Q: What surface does this minibinder cover? Its target is a sequence from FliG, a flagellar motor switch protein of Sporomusa.

Target: MTALQKVAAFLFIIGLEKGSKIMALMDSDELKSVLAEFGKLQELSPQMQKSIWYEFVQLGYEEKMNPMETLFVFRLLFNGSKISEKEKRRFS

Starting binder: MLQHALKLLEVVLDHMEKLMGDLPEIRKLQKIAKEGKASNSEEEKREKVIEIGERSIKVIEEWQAENGNLHKIPINMFIALHQQLIKEAQ

Predicted complex (target, then binder):
């Protein structure tokens, strides 16, 4: 799955109330990309949903996070895919 | 701010058109969003965000009455996002 597909799936997994608060904080380009992936989402298997959940937990997601903190985690995944390998290696 | 909300509303309206069809009300709301983005009045922007959100939810509800659970996941997300943007504009 792509980073965008994972973010779209995760927004569905955490629920519409939390998801809408996070999406309202996105840039318009981010929202456009995420909504395009919502249209492609088929029924995700329970195994896939669990795998996506654990992936975000490994990135630093915590259930107590507010919408902006959660969006920061998404941007590590989503915008990190757009950042050069040089910039990613600064975090060692 | 309200300019950001109007930009997001345009994005949501475009996706509503893709999933629900080229409905006259969606086209009218897209025009109102463009007018709000062009306005120099924050009060006008706020009024348009609320108007677009409320009318969009009505369009969605009417569409669901005719189409049932078609595209349920994205359609329900459109409602939730419109509700959130209205709340933030108030």
């Amino acid at each position: 799955m792509t980073a965008l597909q994972k973010v779209a799936a995760f927004l569905f997994i955490i629920g519409l109330e939390k998801g809408s608060k996070i999406m309202a904080l996105m840039d318009s380009d981010e929202l456009k990309s995420v909504l395009a992936e919502f249209g492609k989402l088929q029924e995700l298997s329970p195994q896939m949903q669990k795998s996506i959940w654990y992936e975000f937990v490994q990135l630093g997601y915590e259930e107590k996070m507010n919408p902006m903190e959660t969006l920061f985690v998404f941007r590590l995944l989503f915008n990190g895919s757009k950042i050069s390998e040089k910039e990613k290696r600064r975090f060692s | 701010m309200l300019q950001h909300a109007l930009k997001l509303l345009e994005v949501v309206l475009d996706h509503m058109e893709k999933l629900m069809g080229d409905l006259p009300e969606i086209r009218k709301l897209q025009k109102i969003a463009k007018e709000g983005k062009a306005s120099n009045s924050e009060e006008e922007k706020r009024e348009k965000v609320i108007e677009i959100g409320e009318r969009s939810i009505k369009v969605i509800e009417e569409w669901q009455a005719e189409n049932g659970n078609l595209h349920k996941i994205p359609i329900n997300m459109f409602i939730a996002l419109h509700q959130q943007l209205i709340k933030e504009a108030q």

A: It covers a mostly helical surface, where the target's hydrophobic Phe12, Leu16, Met23, Leu31, Leu35 and Phe38 lie alongside the polar Ser20, Lys21, Ser28 and Lys32. The 90-residue binder meets it with helices 1 and 4. All structures and outcomes here come from computation, not from experiment.

Q: Explain what changing the binder's Leu81 to Tyr does to binding.

A: It severely impairs predicted binding. Leu81, on helix 4, rests against the target's Met23, Ala24 and Leu31, whereas the variant cannot be placed reliably on the target. That patch may favor leucine's shape over a larger ring.

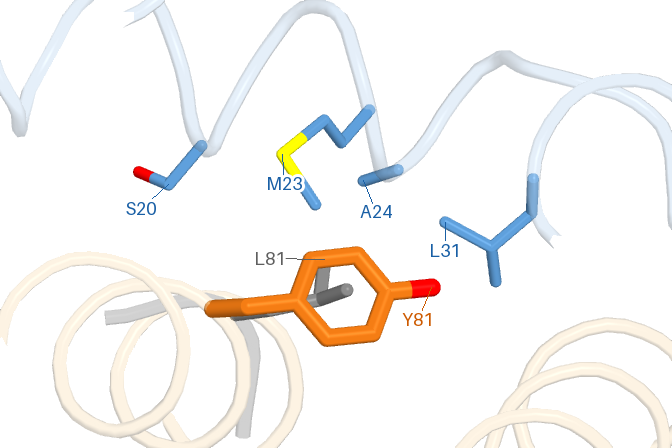
Leu81 to Tyr, with the old side chain gray, the new one orange, and target Met23, Ala24 and Leu31 blue. These views use one predicted model apiece and draw its polar contacts as dashes; only those that persist from model to model count as bonds in the text.

Q: Hypothetically, would Ile73 to Gln make this binder worse or better?

A: Better, by prediction, and it becomes the best design so far. This helix 4 position touches target Phe12 either way, but binder Pro74 now reaches target Phe38, and binder Met77 adds target Leu11 and Phe12. The benefit may come from how these neighbors settle.

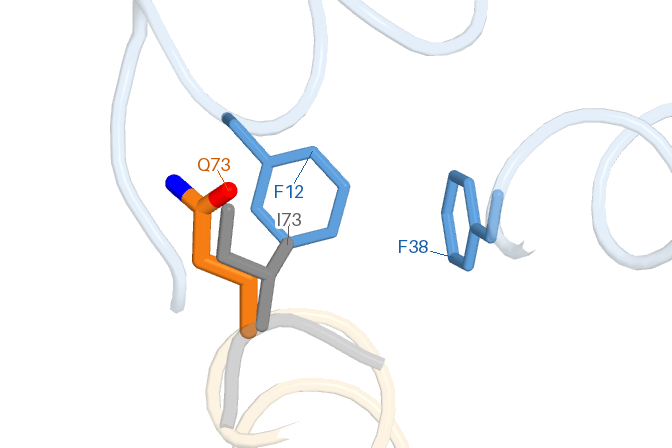
Ile73 to Gln, beside target Phe12 and Phe38.

Q: Can you tell me whether binding gets worse or better with Gln84 to Met?

A: Far worse, the predictions say. On helix 4, methionine keeps glutamine's contacts with target Ser20 and Lys21, while binder Val11 loses target Ser28. An amide may suit that polar spot better, though the contacts hardly explain so large a drop.

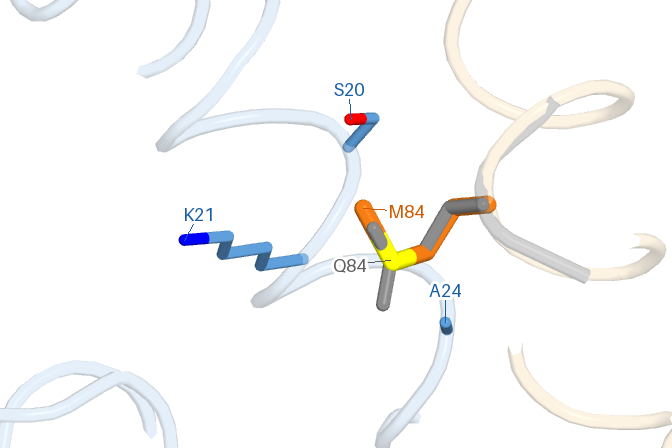
Gln84 to Met, beside target Ser20, Lys21 and Ala24.

Q: What does Leu8 to Ile do to binding?

A: It leaves predicted binding about unchanged, so leucine stays. On helix 1, Leu8 touches target Ala24, Ser28 and Leu31, and isoleucine keeps only Leu31. Binder Leu81 also trades target Leu31 for Ser20, which binder Gln84 loses. The interface seems to absorb this reshuffling.

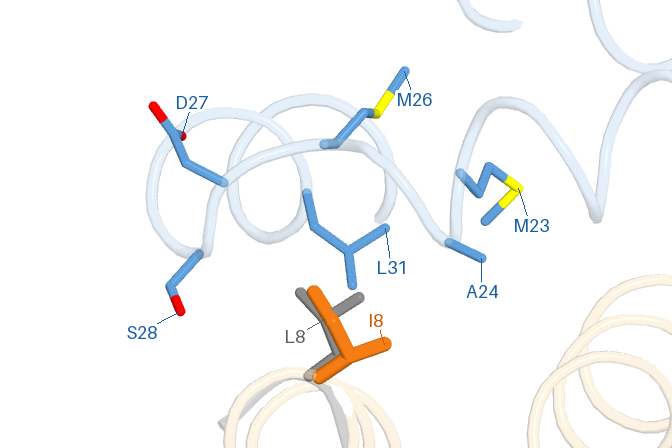
Leu8 to Ile, beside target Ala24, Ser28 and Leu31.

Q: Would Gln73 to Pro make the binder worse or better?

A: Neither, as modelled, and glutamine is kept. Proline only grazes target Phe12, and binder Met77 loses target Ser20. Close packing from position 73 is apparently dispensable.

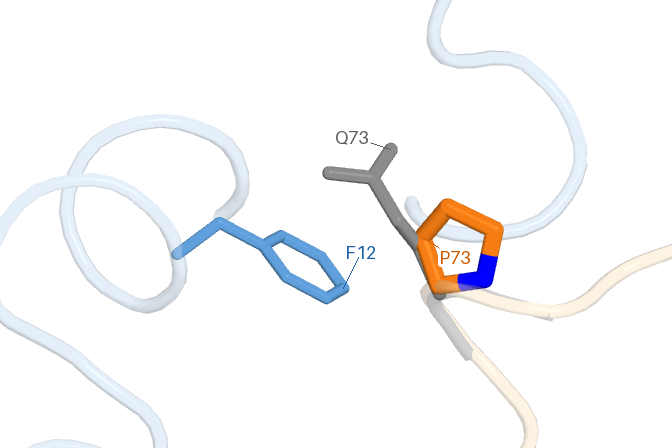
Gln73 to Pro, beside target Phe12.

Q: Does binding get worse or better with the Gln84 to Asp variant?

A: Much worse, by prediction. Where glutamine lies against target Ser20 and Lys21, aspartate hydrogen bonds to Ser20 and the Lys21 backbone, while binder Leu81 loses target Leu31. The new bonds may not repay the lost packing and the cost of stripping water from a charge.

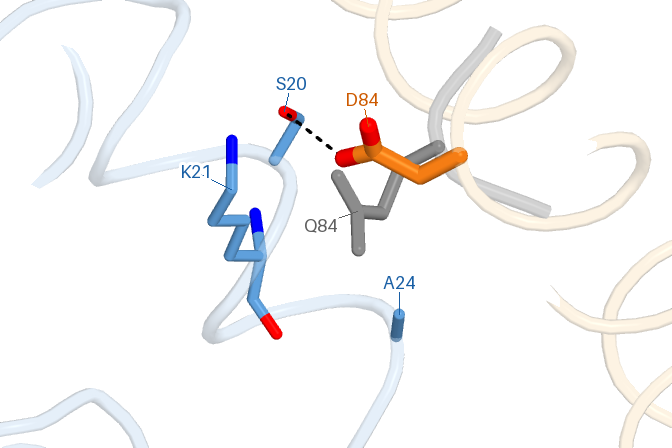
Gln84 to Asp, near target Ser20, Lys21 and Ala24.

Q: Explain what Leu8 to Pro does.

A: It greatly weakens computed binding. Of leucine's contacts, only a faint one with target Leu31 survives. Binder His4 loses its hydrogen bonds to the backbone of target Ala24 and Met26, and binder Val11 loses target Ser28. Proline cannot donate a backbone hydrogen bond and probably distorts helix 1.

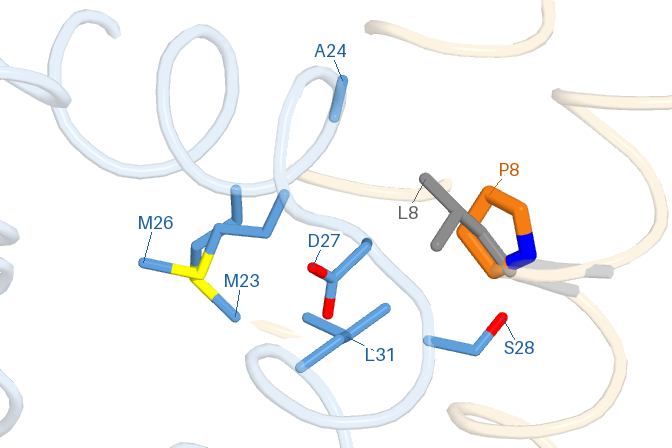
Leu8 to Pro, near target Ala24, Met26, Ser28 and Leu31.

Q: Hypothetically, would Pro74 to Leu be worse or better?

A: Far worse, as modelled. Either residue meets target Phe38 from helix 4, but binder Leu8 loses target Ser28 and binder Met77 loses target Ser20. Here proline's rigidity may help set the helix against the target.

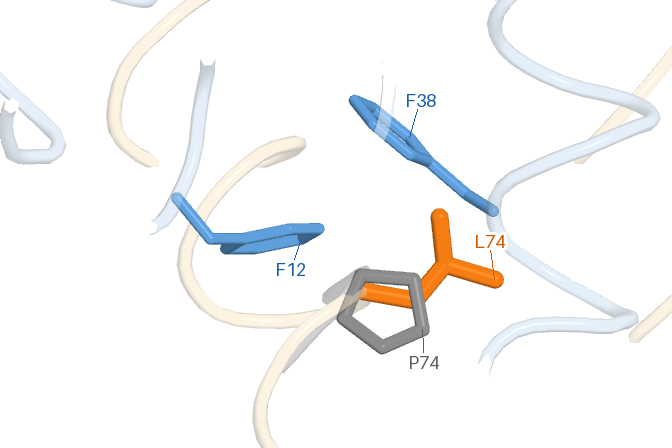
Pro74 to Leu, beside target Phe12 and Phe38.

Q: Can you tell me how binding fares with Met77 to Gly?

A: It is expected to be far worse. From helix 4, Met77 spans target Leu11, Phe12, Leu16, Gly19, Ser20, Met23 and Phe38. With glycine, no trustworthy arrangement of the complex emerges. Removing the side chain probably empties the heart of the interface and may loosen the helix too.

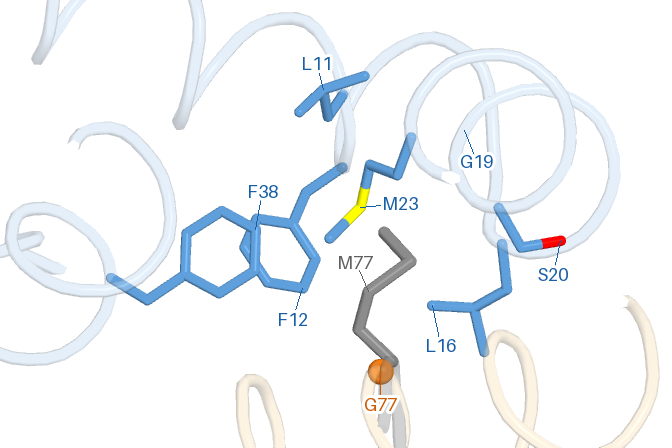
Met77 to Gly, laid onto the earlier design's pose, among target Phe12, Leu16, Met23 and Phe38.

Q: What does Glu88 to Tyr do to binding?

A: It impairs predicted binding. Glu88, late in helix 4, just brushes target Ala24, and tyrosine finds no lasting partner. The contacts leave the decline unexplained.

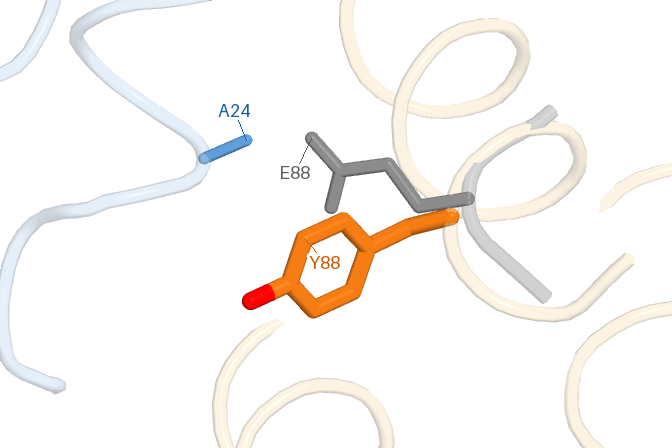
Glu88 to Tyr, near target Ala24.

Q: Would Phe78 to Ile make this binder worse or better?

A: Better, by prediction, so Ile78 joins Gln73 in the best design so far. Phenylalanine presses on target Leu35 from helix 4, while isoleucine scarcely reaches it. Binder Asn76 gains target Leu16, and binder Leu8 loses target Ser28. The smaller side chain may let the helix seat more comfortably.

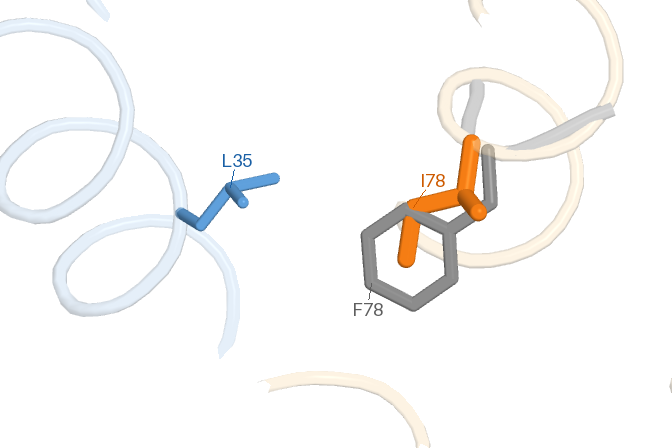
Phe78 to Ile, beside target Leu35.

Q: Is binding worse or better with Gln73 to Phe?

A: Most likely neither, the predictions say, so Gln73 stays. The ring keeps target Phe12 and adds Leu16 and Phe38, but binder Met77 loses target Leu11 and Phe12. The two binder side chains may be competing for one surface.

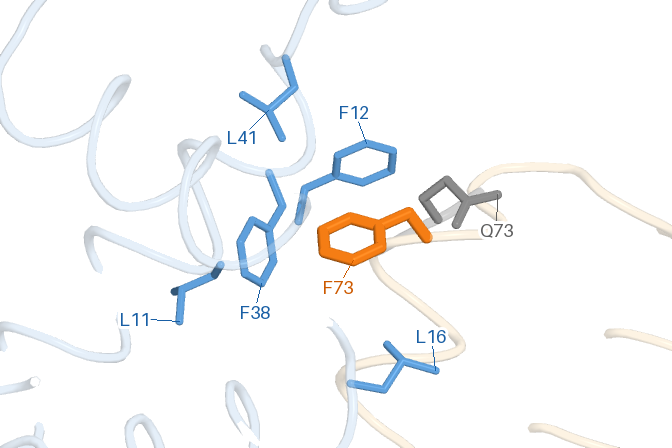
Gln73 to Phe, among target Leu11, Phe12, Leu16 and Phe38.

Q: Explain the effect of Asn76 to Ala.

A: Computed binding is essentially unchanged, and the replacement is not kept. Both residues lean on target Leu16 from helix 4, which suggests that the amide adds little.

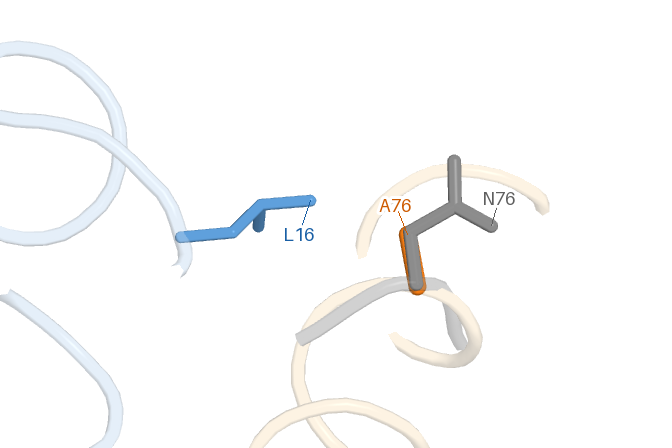
Asn76 to Ala, beside target Leu16.

Q: Hypothetically, would His15 to Ile be worse or better?

A: Worse, as modelled. His15, on helix 1, touches target Leu35 and hydrogen bonds to its backbone. Isoleucine keeps the contact but cannot make that bond, a plausible cause. Binder Asn76 also loses target Leu16, and binder Met77 loses target Gly19 and Ser20.

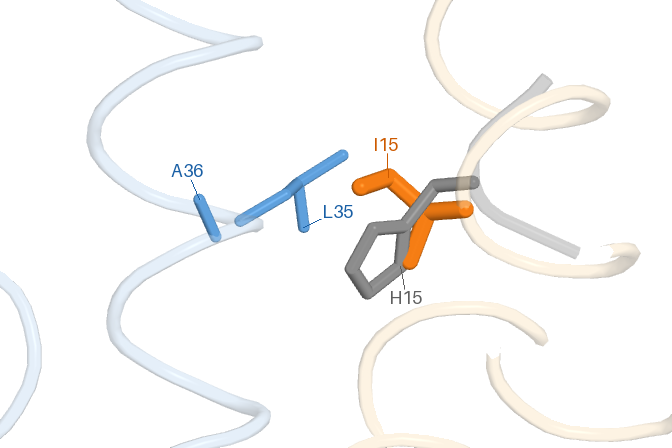
His15 to Ile, beside target Leu35 and Ala36.

Q: With Gln73 and Ile78 in place, does binding get worse or better with Leu81 to Tyr?

A: Worse, by prediction. This time tyrosine holds leucine's contacts with target Met23, Ala24 and Leu31, and binder Leu8 regains target Ser28. However, target Ala24 loses its hydrogen bond with binder His4 and its contact with binder Leu85, and binder Asn76 leaves target Leu16. The ring seems to fit at its neighbors' expense.

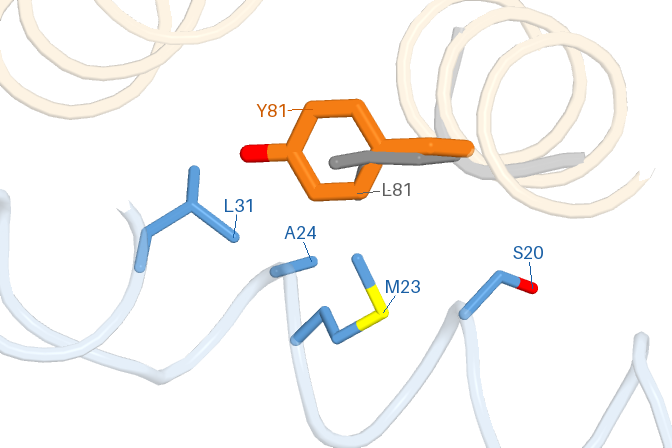
Leu81 to Tyr, among target Ser20, Met23, Ala24 and Leu31.

Q: What does Val11 to Met do to binding?

A: It leaves predicted binding about level, and valine stays. On helix 1, methionine keeps target Ser28 and Lys32 but drops Leu31. Binder Leu8 and Ile78 gain target Ser28 and Leu35 respectively, while binder His15 loses its hydrogen bond and binder Ala80 loses target Leu16. These shifts may cancel out.

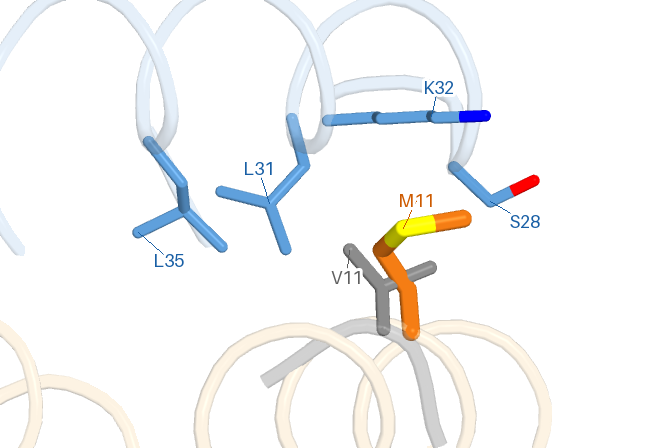
Val11 to Met, beside target Ser28, Leu31 and Lys32.

Q: Would Gln84 to Tyr make the binder worse or better?

A: Neither, as computed, so glutamine remains. Tyrosine keeps target Lys21 and exchanges Ser20 for Ala24. Binder Leu81 picks up target Ser20, while binder Asn76 and Leu85 lose target Leu16 and Ala24 respectively. Unlike methionine and aspartate, glutamine and tyrosine both end in a neutral hydrogen-bonding group, which may suit this spot.

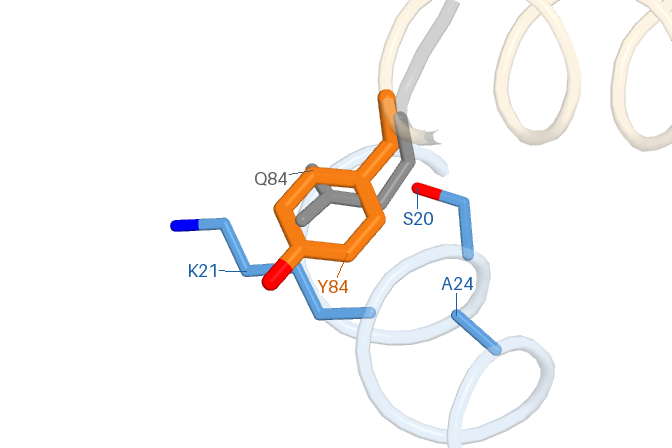
Gln84 to Tyr, near target Ser20, Lys21 and Ala24.

Q: Can you tell me whether binding gets worse or better with Leu81 to Met?

A: Worse, the predictions say. Methionine keeps target Met23 and Leu31 but swaps Ala24 for Ser20. Binder Asn76 loses target Leu16, binder Met77 loses target Gly19 and Ser20, and binder Lys87 comes near the similarly charged target Lys21. Leucine's shape appears to matter beyond its hydrophobicity.

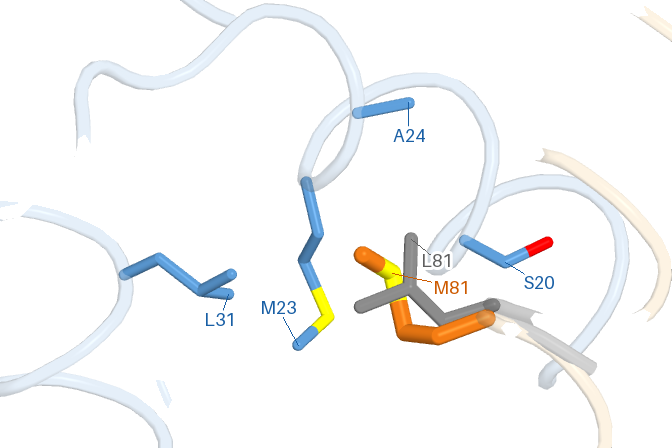
Leu81 to Met, among target Ser20, Met23, Ala24 and Leu31.

Q: Which design ranks highest overall?

A: The one carrying Ile73 to Gln and Phe78 to Ile. It is predicted to bind far better than the start, and its interface is modelled with confidence.

Its sequence: MLQHALKLLEVVLDHMEKLMGDLPEIRKLQKIAKEGKASNSEEEKREKVIEIGERSIKVIEEWQAENGNLHKQPINMIIALHQQLIKEAQ

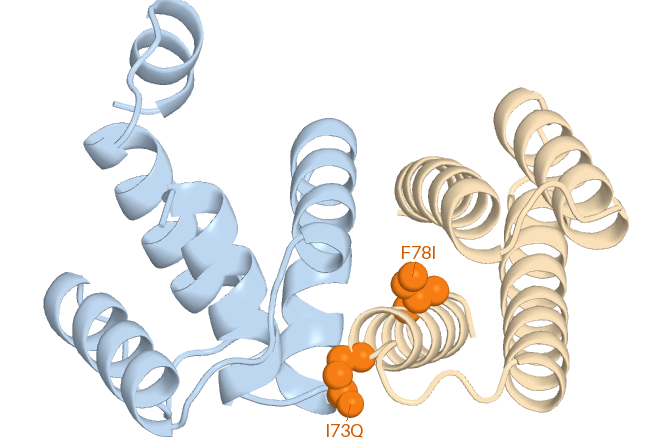
The whole final complex, with the target pale blue, the binder pale orange, and binder Gln73 and Ile78 as orange spheres.

Q: What does this target want from a binder?

A: The predictions favor a hydrophobic center on helix 4: a long Met77 reaching across target Phe12, Leu16, Met23 and Phe38, and Leu81 against target Met23, Ala24 and Leu31. Around these, they favor proline at binder position 74, isoleucine over phenylalanine at 78, and a neutral hydrogen-bonding side chain, glutamine or tyrosine, at 84. At 73, glutamine outranks isoleucine, but proline and phenylalanine do about as well as glutamine, so polarity is unlikely to be the reason.

On helix 1, they favor aliphatic side chains at 8 and 11, flanked by histidines that hydrogen bond to the target's backbone, although His4 is supported only by its contacts. They argue against proline at 8, isoleucine at 15, leucine at 74, glycine at 77, tyrosine or methionine at 81, methionine or aspartate at 84, and tyrosine at 88. Both predicted gains come with new contacts made by neighboring residues, so a replacement is best judged across the whole interface.